# Reading an antibody interface with a glutaredoxin-like protein

The target is a glutaredoxin-like protein from Auchenorrhyncha, possibly a single domain of it: MEEKPKGLPRLKLYTKDPCPLCDELKEQLAPYQDRLQIVPVDITAPENSQYRKLYRYEIPVVFLEDRFVCKHRLDVSALERRLSQLEALQ

The starting binder is an antibody Fv: VH: QVQLVQSGAEVKKPGASVKVSCKASGYTSARSYDHWVRQAPGQRLEWMGDIEPYDGWVGYNQKFKGRVTITRDTSASTAYMELSSLRSEDTAVYYCARAHGSIILSWGQGTLVTVSS VL: DIVMTQSPLSLPVTPGEPASISCRSRQSLYNEVNEDSLAWYLQKPGQSPQLLIYKASNRFSGVPDRFSGSGSGTDFTLKISRVEAEDVGVYYCFQAVQPPLTFGGGTKLEIK

The predicted pose of the binder on its target:
């Protein structure tokens, strides 16, 4: 186990604009601001071309601490399960 | 159920352009991708590109970059594919197809484009 | 480009017997996000393609249960447990993991 600071778990959200599904998922994540560090990744940015190549049909895509959680729509059960596991380690 | 109806067969000379239309009848989803796929006689299906829902960004197959233009008129429920600088090897049946995410669910009837002198 | 290779190229089958078609990709099609975005299409004579299987093993709505897909990563199989006359046509595998999207070379299923 790491002795790192008690920072919030990092959630990567692969997204773009416009993207209505992405907007909906961002809204669903708003209540998690105190439990997650939400890191949006814009797949249309030039530095993210590898992610556009991989995820353009699948966005929004959610990873928590580099592990896949869900795509298209928020899977609350999967997120809570994974987040509770991480929180118990702290 | 959505049905995709394409414009009719075309005969073109080398160097010309062709624009194929694909009209969706019935239910239309704003979240659909419109793909274009061609099939030369006796050959495999070949993906040409697709247009994304909402922003209309087009993913082109680099093989056709510079010669193919894919567009959509959402108000008319119609997608278009234009291929320019036609060559004899562009003789093929051109299909439009509609996808939900990465899954192509339905195909148009195909449009034969013949390129000959 | 992800090259997709099918075998056999031609598959003559007696009605009522099983058929098996192989599709191999040069690169793995699996990742956690795309979940083996490998599809199987049937193009009957004179018709446009129609979806049979998506994401390697999921039967599309209305497709008879004699069709099944299996495999992961680089090796995929389409099986027909009992071939019927209406199954004649060319079968294509298709990857939608990354552009350019690519099809296999096709397997022509024929009735002996």

Numbering runs sequentially along each chain. Antibody residues are marked VH or VL, and unmarked residues belong to the target.

The site includes a helix and loop running from Arg52 to Ile59, strand residues Val61, Phe63, Phe68 and Lys71, and a stretch holding Lys16, Pro18, Pro20 and Leu21. Ile43, Thr44 and His72 lie in other loops. Every structure and every effect on binding here is a computational prediction, not a measurement.

## The CDR-L3 loop

Round 1. What does VL P99L do to the starting design?

Result: It is predicted to be helpful, and the design becomes the running best. Proline rests only against Lys53. Leucine also reaches Arg56 and Tyr57 and forms a backbone-to-backbone hydrogen bond with Lys53. Its longer reach and the backbone NH that proline lacks probably explain the gain, which comes even as VH Glu52 loses its salt bridges to Arg52 and Arg56.

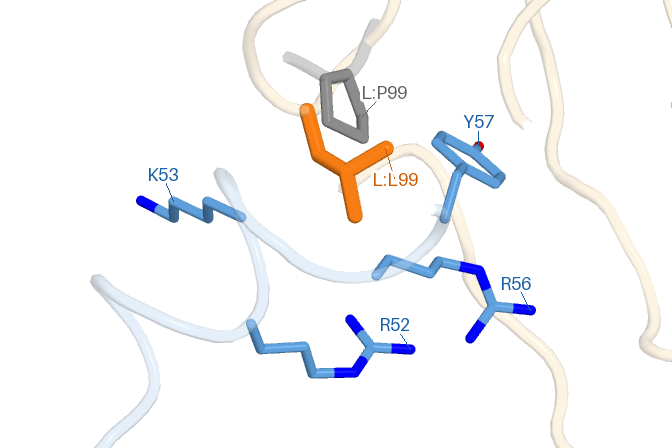
VL P99L near Arg52, Lys53, Arg56 and Tyr57, with the old side chain gray, the new one orange and target residues blue. Dashes in these pictures mark polar contacts in a single prediction; the text follows the consensus of the predictions, so the two can differ.

Round 2. How does VL L101F compare with the running best?

Result: It underperforms badly in silico and is dropped. Both side chains lie against Tyr57, but with phenylalanine present, VH His35 loses contact with that tyrosine. The larger ring may crowd a space the two chains share.

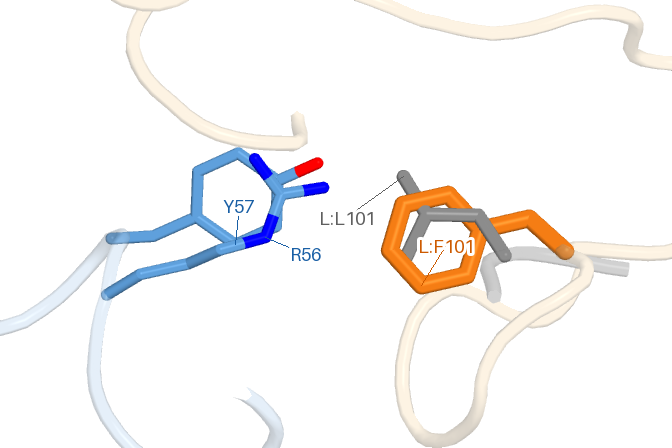
VL L101F beside Arg56 and Tyr57.

Round 3. What is the effect of VL V97I?

Result: The edit is expected to hurt, so valine stays. Valine only grazes Lys53 and Leu54, and isoleucine grazes Lys53 alone. The extra carbon buys no packing, while VH Trp57 loses touch with Lys16 and Thr44. The link between these changes is unclear.

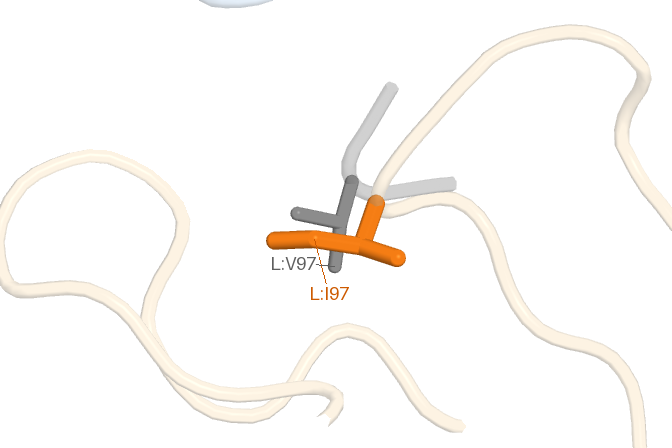
VL V97I, with no target residue close enough to be drawn.

## Loops around the Arg52 to Ile59 segment

Round 4. How does VH V58T, in CDR-H2, fare?

Result: It outperforms the running best in silico and is carried forward. Threonine resembles valine in shape but adds a hydroxyl. Either residue only brushes Arg56, and VH Asp50 loses a backbone hydrogen bond to that arginine, so the contacts do not explain the improvement.

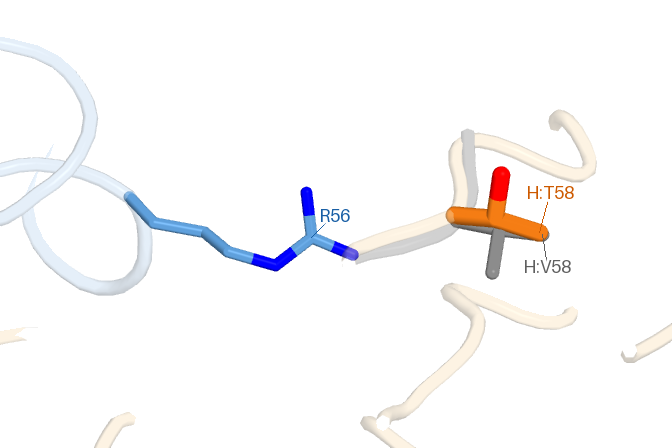
VH V58T next to Arg56.

Round 5. What happens when VH S102L, VL V33Y and VL L99V are combined?

Result: The set is predicted to be very harmful and is discarded. In the running best, VH Ser102 in CDR-H3 touches Tyr57, VL Val33 in CDR-L1 nestles among Tyr55, Glu58, Val61, Phe63 and Phe68, and VL Leu99 spans Lys53, Arg56 and Tyr57. The edited antibody cannot be placed reliably on the target, so its contacts cannot be read, and no single edit can be blamed.

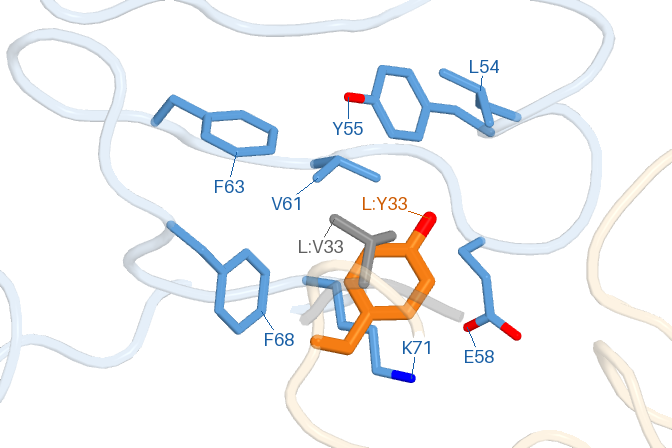
VL V33Y with Leu54, Tyr55, Glu58, Val61, Phe63, Phe68 and Lys71.

Round 6. What does VH S102H do?

Result: It is expected to hurt, and serine remains. Histidine keeps the Tyr57 contact and adds a hydrogen bond to Glu58, while VL Lys55 is no longer close to the like-charged Lys71. These changes look favorable and leave the decline unexplained. An added hydrogen bond does not guarantee a better prediction.

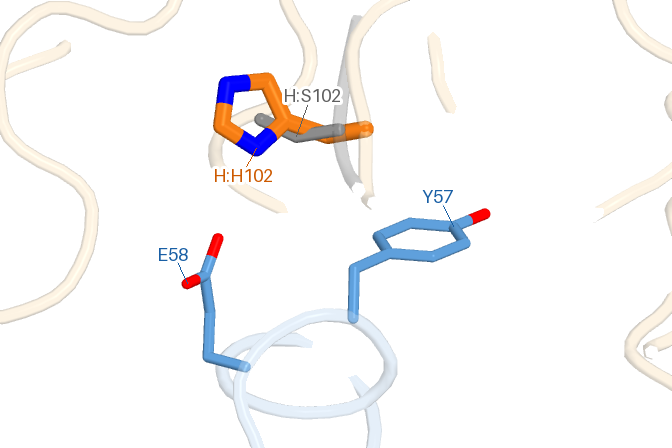
VH S102H beside Tyr57 and Glu58.

Round 7. How does VH W57I, in CDR-H2, affect the design?

Result: It falls far short of the running best in silico and is set aside. Tryptophan lies against Lys16, Ile43, Thr44, Arg52 and Arg56. Isoleucine keeps the backbone hydrogen bond to Arg56 but loses all that packing. The broad indole, well suited to lying along lysine and arginine side chains, apparently covers a surface that a small aliphatic group cannot.

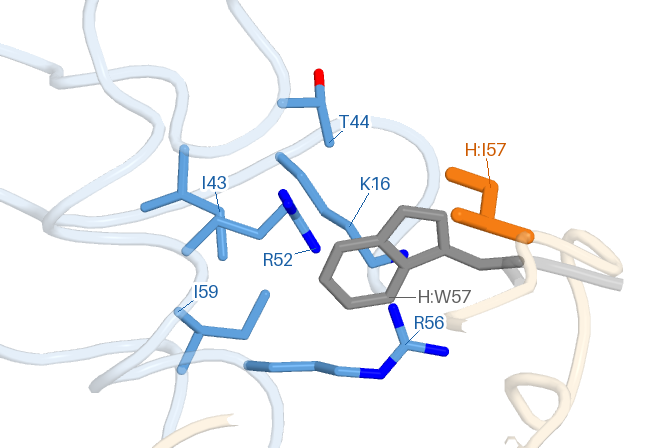
VH W57I among Lys16, Ile43, Thr44, Arg52, Arg56 and Ile59.

## Near the target's basic residues

Round 8. What follows from VL V33D?

Result: The edit is predicted to be harmful and is not kept. Aspartate forms a salt bridge with Lys71 and still touches Phe68. However, it gives up valine's packing with Tyr55, Glu58, Val61 and Phe63, along with the backbone hydrogen bond to Lys71. The charge pair seems a poor trade for filling this largely hydrophobic patch.

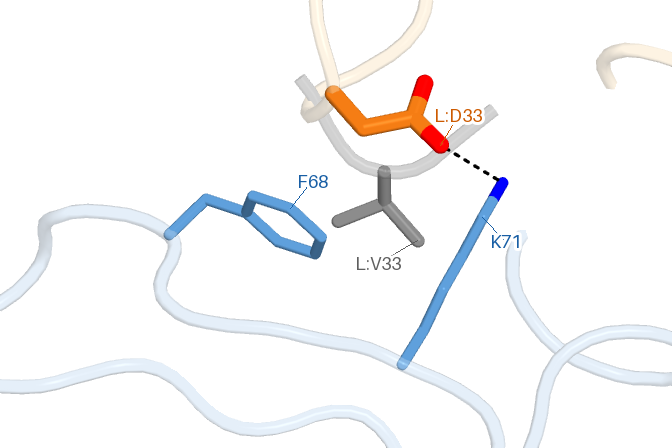
VL V33D near Phe68 and Lys71, with the old binder laid onto the new pose.

Round 9. What is the effect of VH D50Y, in CDR-H2?

Result: It is expected to hurt severely, so aspartate stays. VH Asp50 pairs with Arg56, and it both hydrogen-bonds to and presses against Tyr57. The tyrosine variant yields no trustworthy arrangement of the complex. Lost charge and added bulk are both plausible causes.

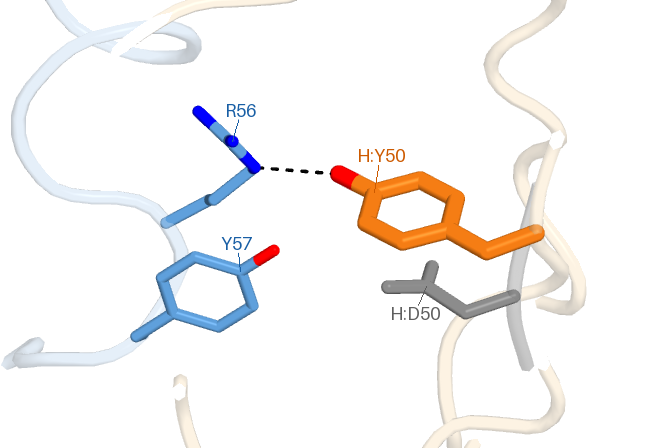
VH D50Y with Arg56 and Tyr57.

Round 10. How does VH D55R, in the same loop, fare?

Result: This design underperforms by a wide margin in silico and is dropped. Both residues touch Pro18, but only aspartate forms a salt bridge with Lys16. Reversing the charge removes that attraction and probably introduces repulsion.

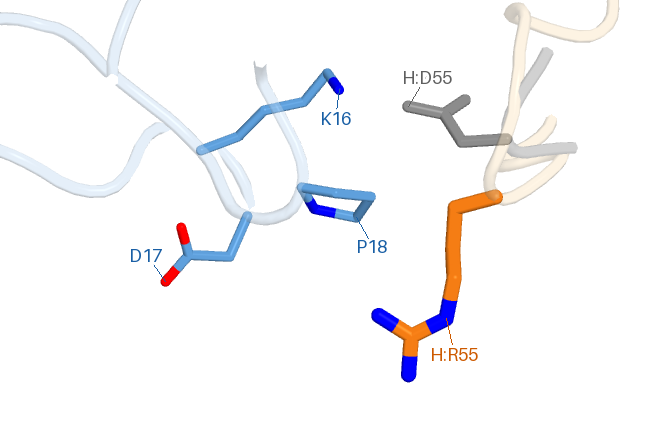
VH D55R near Lys16, Asp17 and Pro18.

## CDR contacts from both chains

Round 11. What do VH Y33H, VH S102G and VL L99F do together?

Result: They are predicted to be strongly harmful, and none is carried forward. In CDR-H1, VH His33 still meets Tyr57 but lacks the tyrosine's hydrogen bond to the Arg56 backbone. VH Gly102 hardly reaches Tyr57, and VL Phe99 loses that contact while holding Lys53 and Arg56. A looser grip around this segment is a likely cause, though this round cannot apportion the blame.

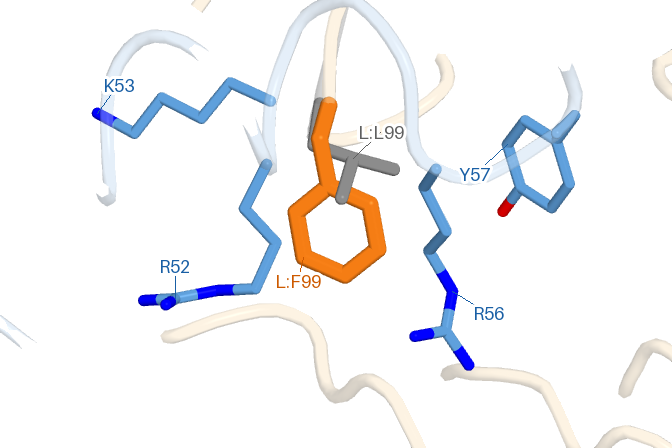
VL L99F with Arg52, Lys53, Arg56 and Tyr57.

Round 12. How does VL V33T compare with the running best?

Result: It is expected to hurt, and valine is retained. Threonine preserves most of the packing and the backbone hydrogen bond to Lys71, but loses Glu58. Neighboring VL Asn34 also loses its hydrogen bond to the Leu54 backbone, as it does in round 8. Both rounds suggest that this patch prefers a nonpolar side chain.

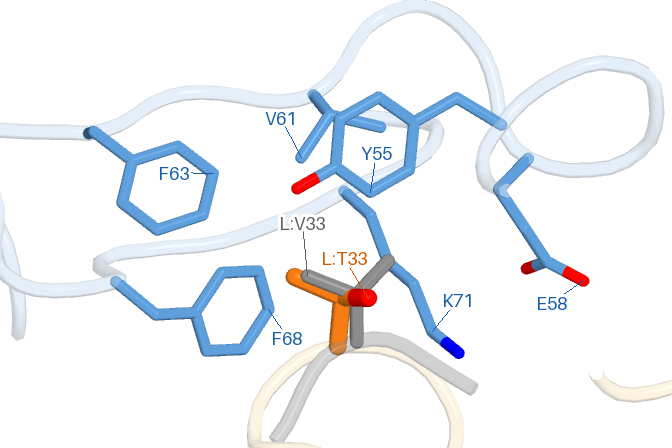
VL V33T among Tyr55, Glu58, Val61, Phe63, Phe68 and Lys71.

Round 13. What does VH D50Q do?

Result: The edit is predicted to be very harmful and is discarded. Glutamine keeps the hydrogen bond and packing with Tyr57 but cannot form the Arg56 salt bridge. VH His35 and VH Trp57 shed contacts too. Taken with round 9, this points to a need for a short, negatively charged side chain.

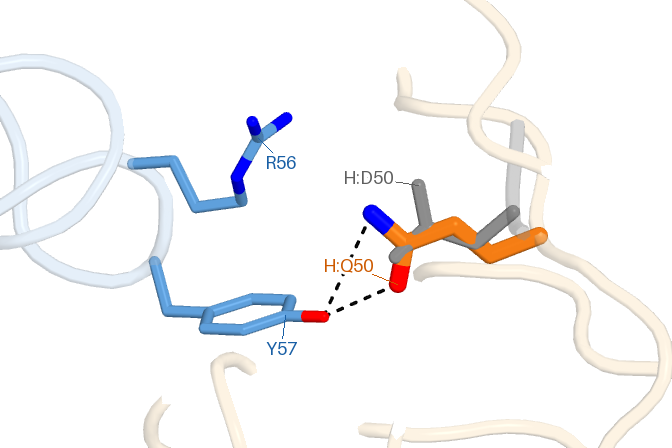
VH D50Q beside Arg56 and Tyr57.

Round 14. What happens with VL L99F on its own?

Result: It underperforms heavily in silico, so leucine stays. Phenylalanine touches Arg56 and Tyr57 but loses both the packing and the backbone hydrogen bond with Lys53. Here and in round 11, the rigid ring covers only part of what leucine spans, suggesting a poorer fit. This edit alone could account for much of that earlier decline.

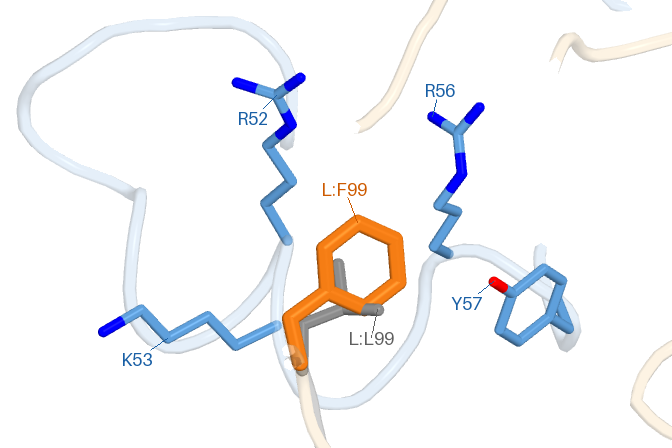
VL L99F near Arg52, Lys53, Arg56 and Tyr57.

Round 15. What is the combined effect of VH E52L, VH G101R and VL Q98L?

Result: The set is expected to help, and the design becomes the running best. In CDR-H3, VH Gly101 only skims Tyr57, whereas arginine hydrogen-bonds to the backbones of Tyr57 and Ile59, and both bonds to and rests against His72. It appears to take over from VH Arg31, which loses its contacts with Tyr57 and His72. VL Leu98 keeps glutamine's contact with Leu54 and adds Lys53. VH position 52 makes only glancing contact with Lys16 and Arg56 before and after. The new contacts may explain the gain, but no edit is tested alone.

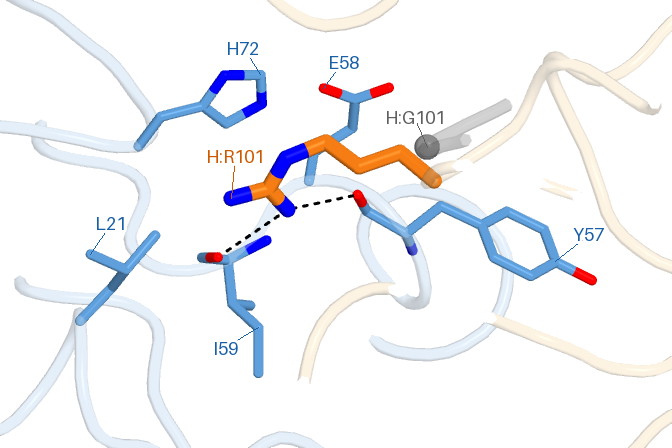
VH G101R with Leu21, Tyr57, Glu58, Ile59 and His72.

## The complete interface

The overall best is the round 15 design, carrying VH E52L, V58T and G101R with VL Q98L and P99L. It far outperforms the start in silico, and its interface is modelled with confidence.

Its sequence is: VH: QVQLVQSGAEVKKPGASVKVSCKASGYTSARSYDHWVRQAPGQRLEWMGDILPYDGWTGYNQKFKGRVTITRDTSASTAYMELSSLRSEDTAVYYCARAHRSIILSWGQGTLVTVSS VL: DIVMTQSPLSLPVTPGEPASISCRSRQSLYNEVNEDSLAWYLQKPGQSPQLLIYKASNRFSGVPDRFSGSGSGTDFTLKISRVEAEDVGVYYCFQAVLLPLTFGGGTKLEIK

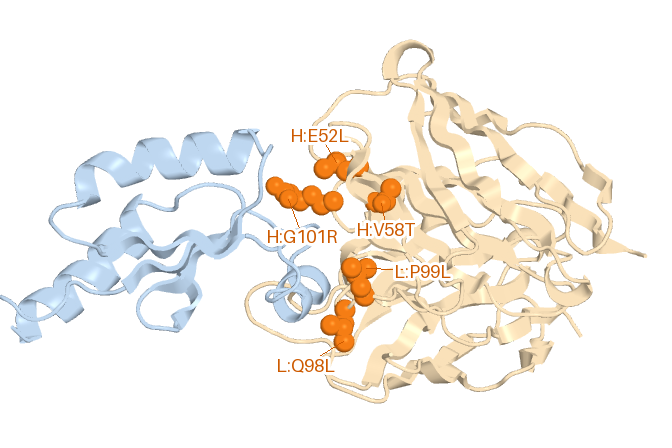
The whole final complex, with the target pale blue, the binder pale orange and side chains that differ from the start as orange spheres.

## What this target wants

The predictions favor a close fit around Arg56 and Tyr57. That means a short acid at VH 50, a broad tryptophan at VH 57 and leucines at VL 99 and VL 101, with VH Tyr33, VH His35 and VH Ser102 also meeting Tyr57. On the flanks, they favor an acid at VH 55 for Lys16 and a small nonpolar valine at VL 33 for the patch around Val61, Phe63 and Phe68.

Threonine is preferred to valine at VH 58, for unclear reasons. VH Arg101, VH Leu52 and VL Leu98 are supported only as a group.

The predictions argue against removing the acids at VH 50 and VH 55, shrinking VH Trp57, putting phenylalanine at VL 99 or VL 101, and making VL 33 polar. Enlarging VL Val97 to isoleucine or VH Ser102 to histidine is also disfavored.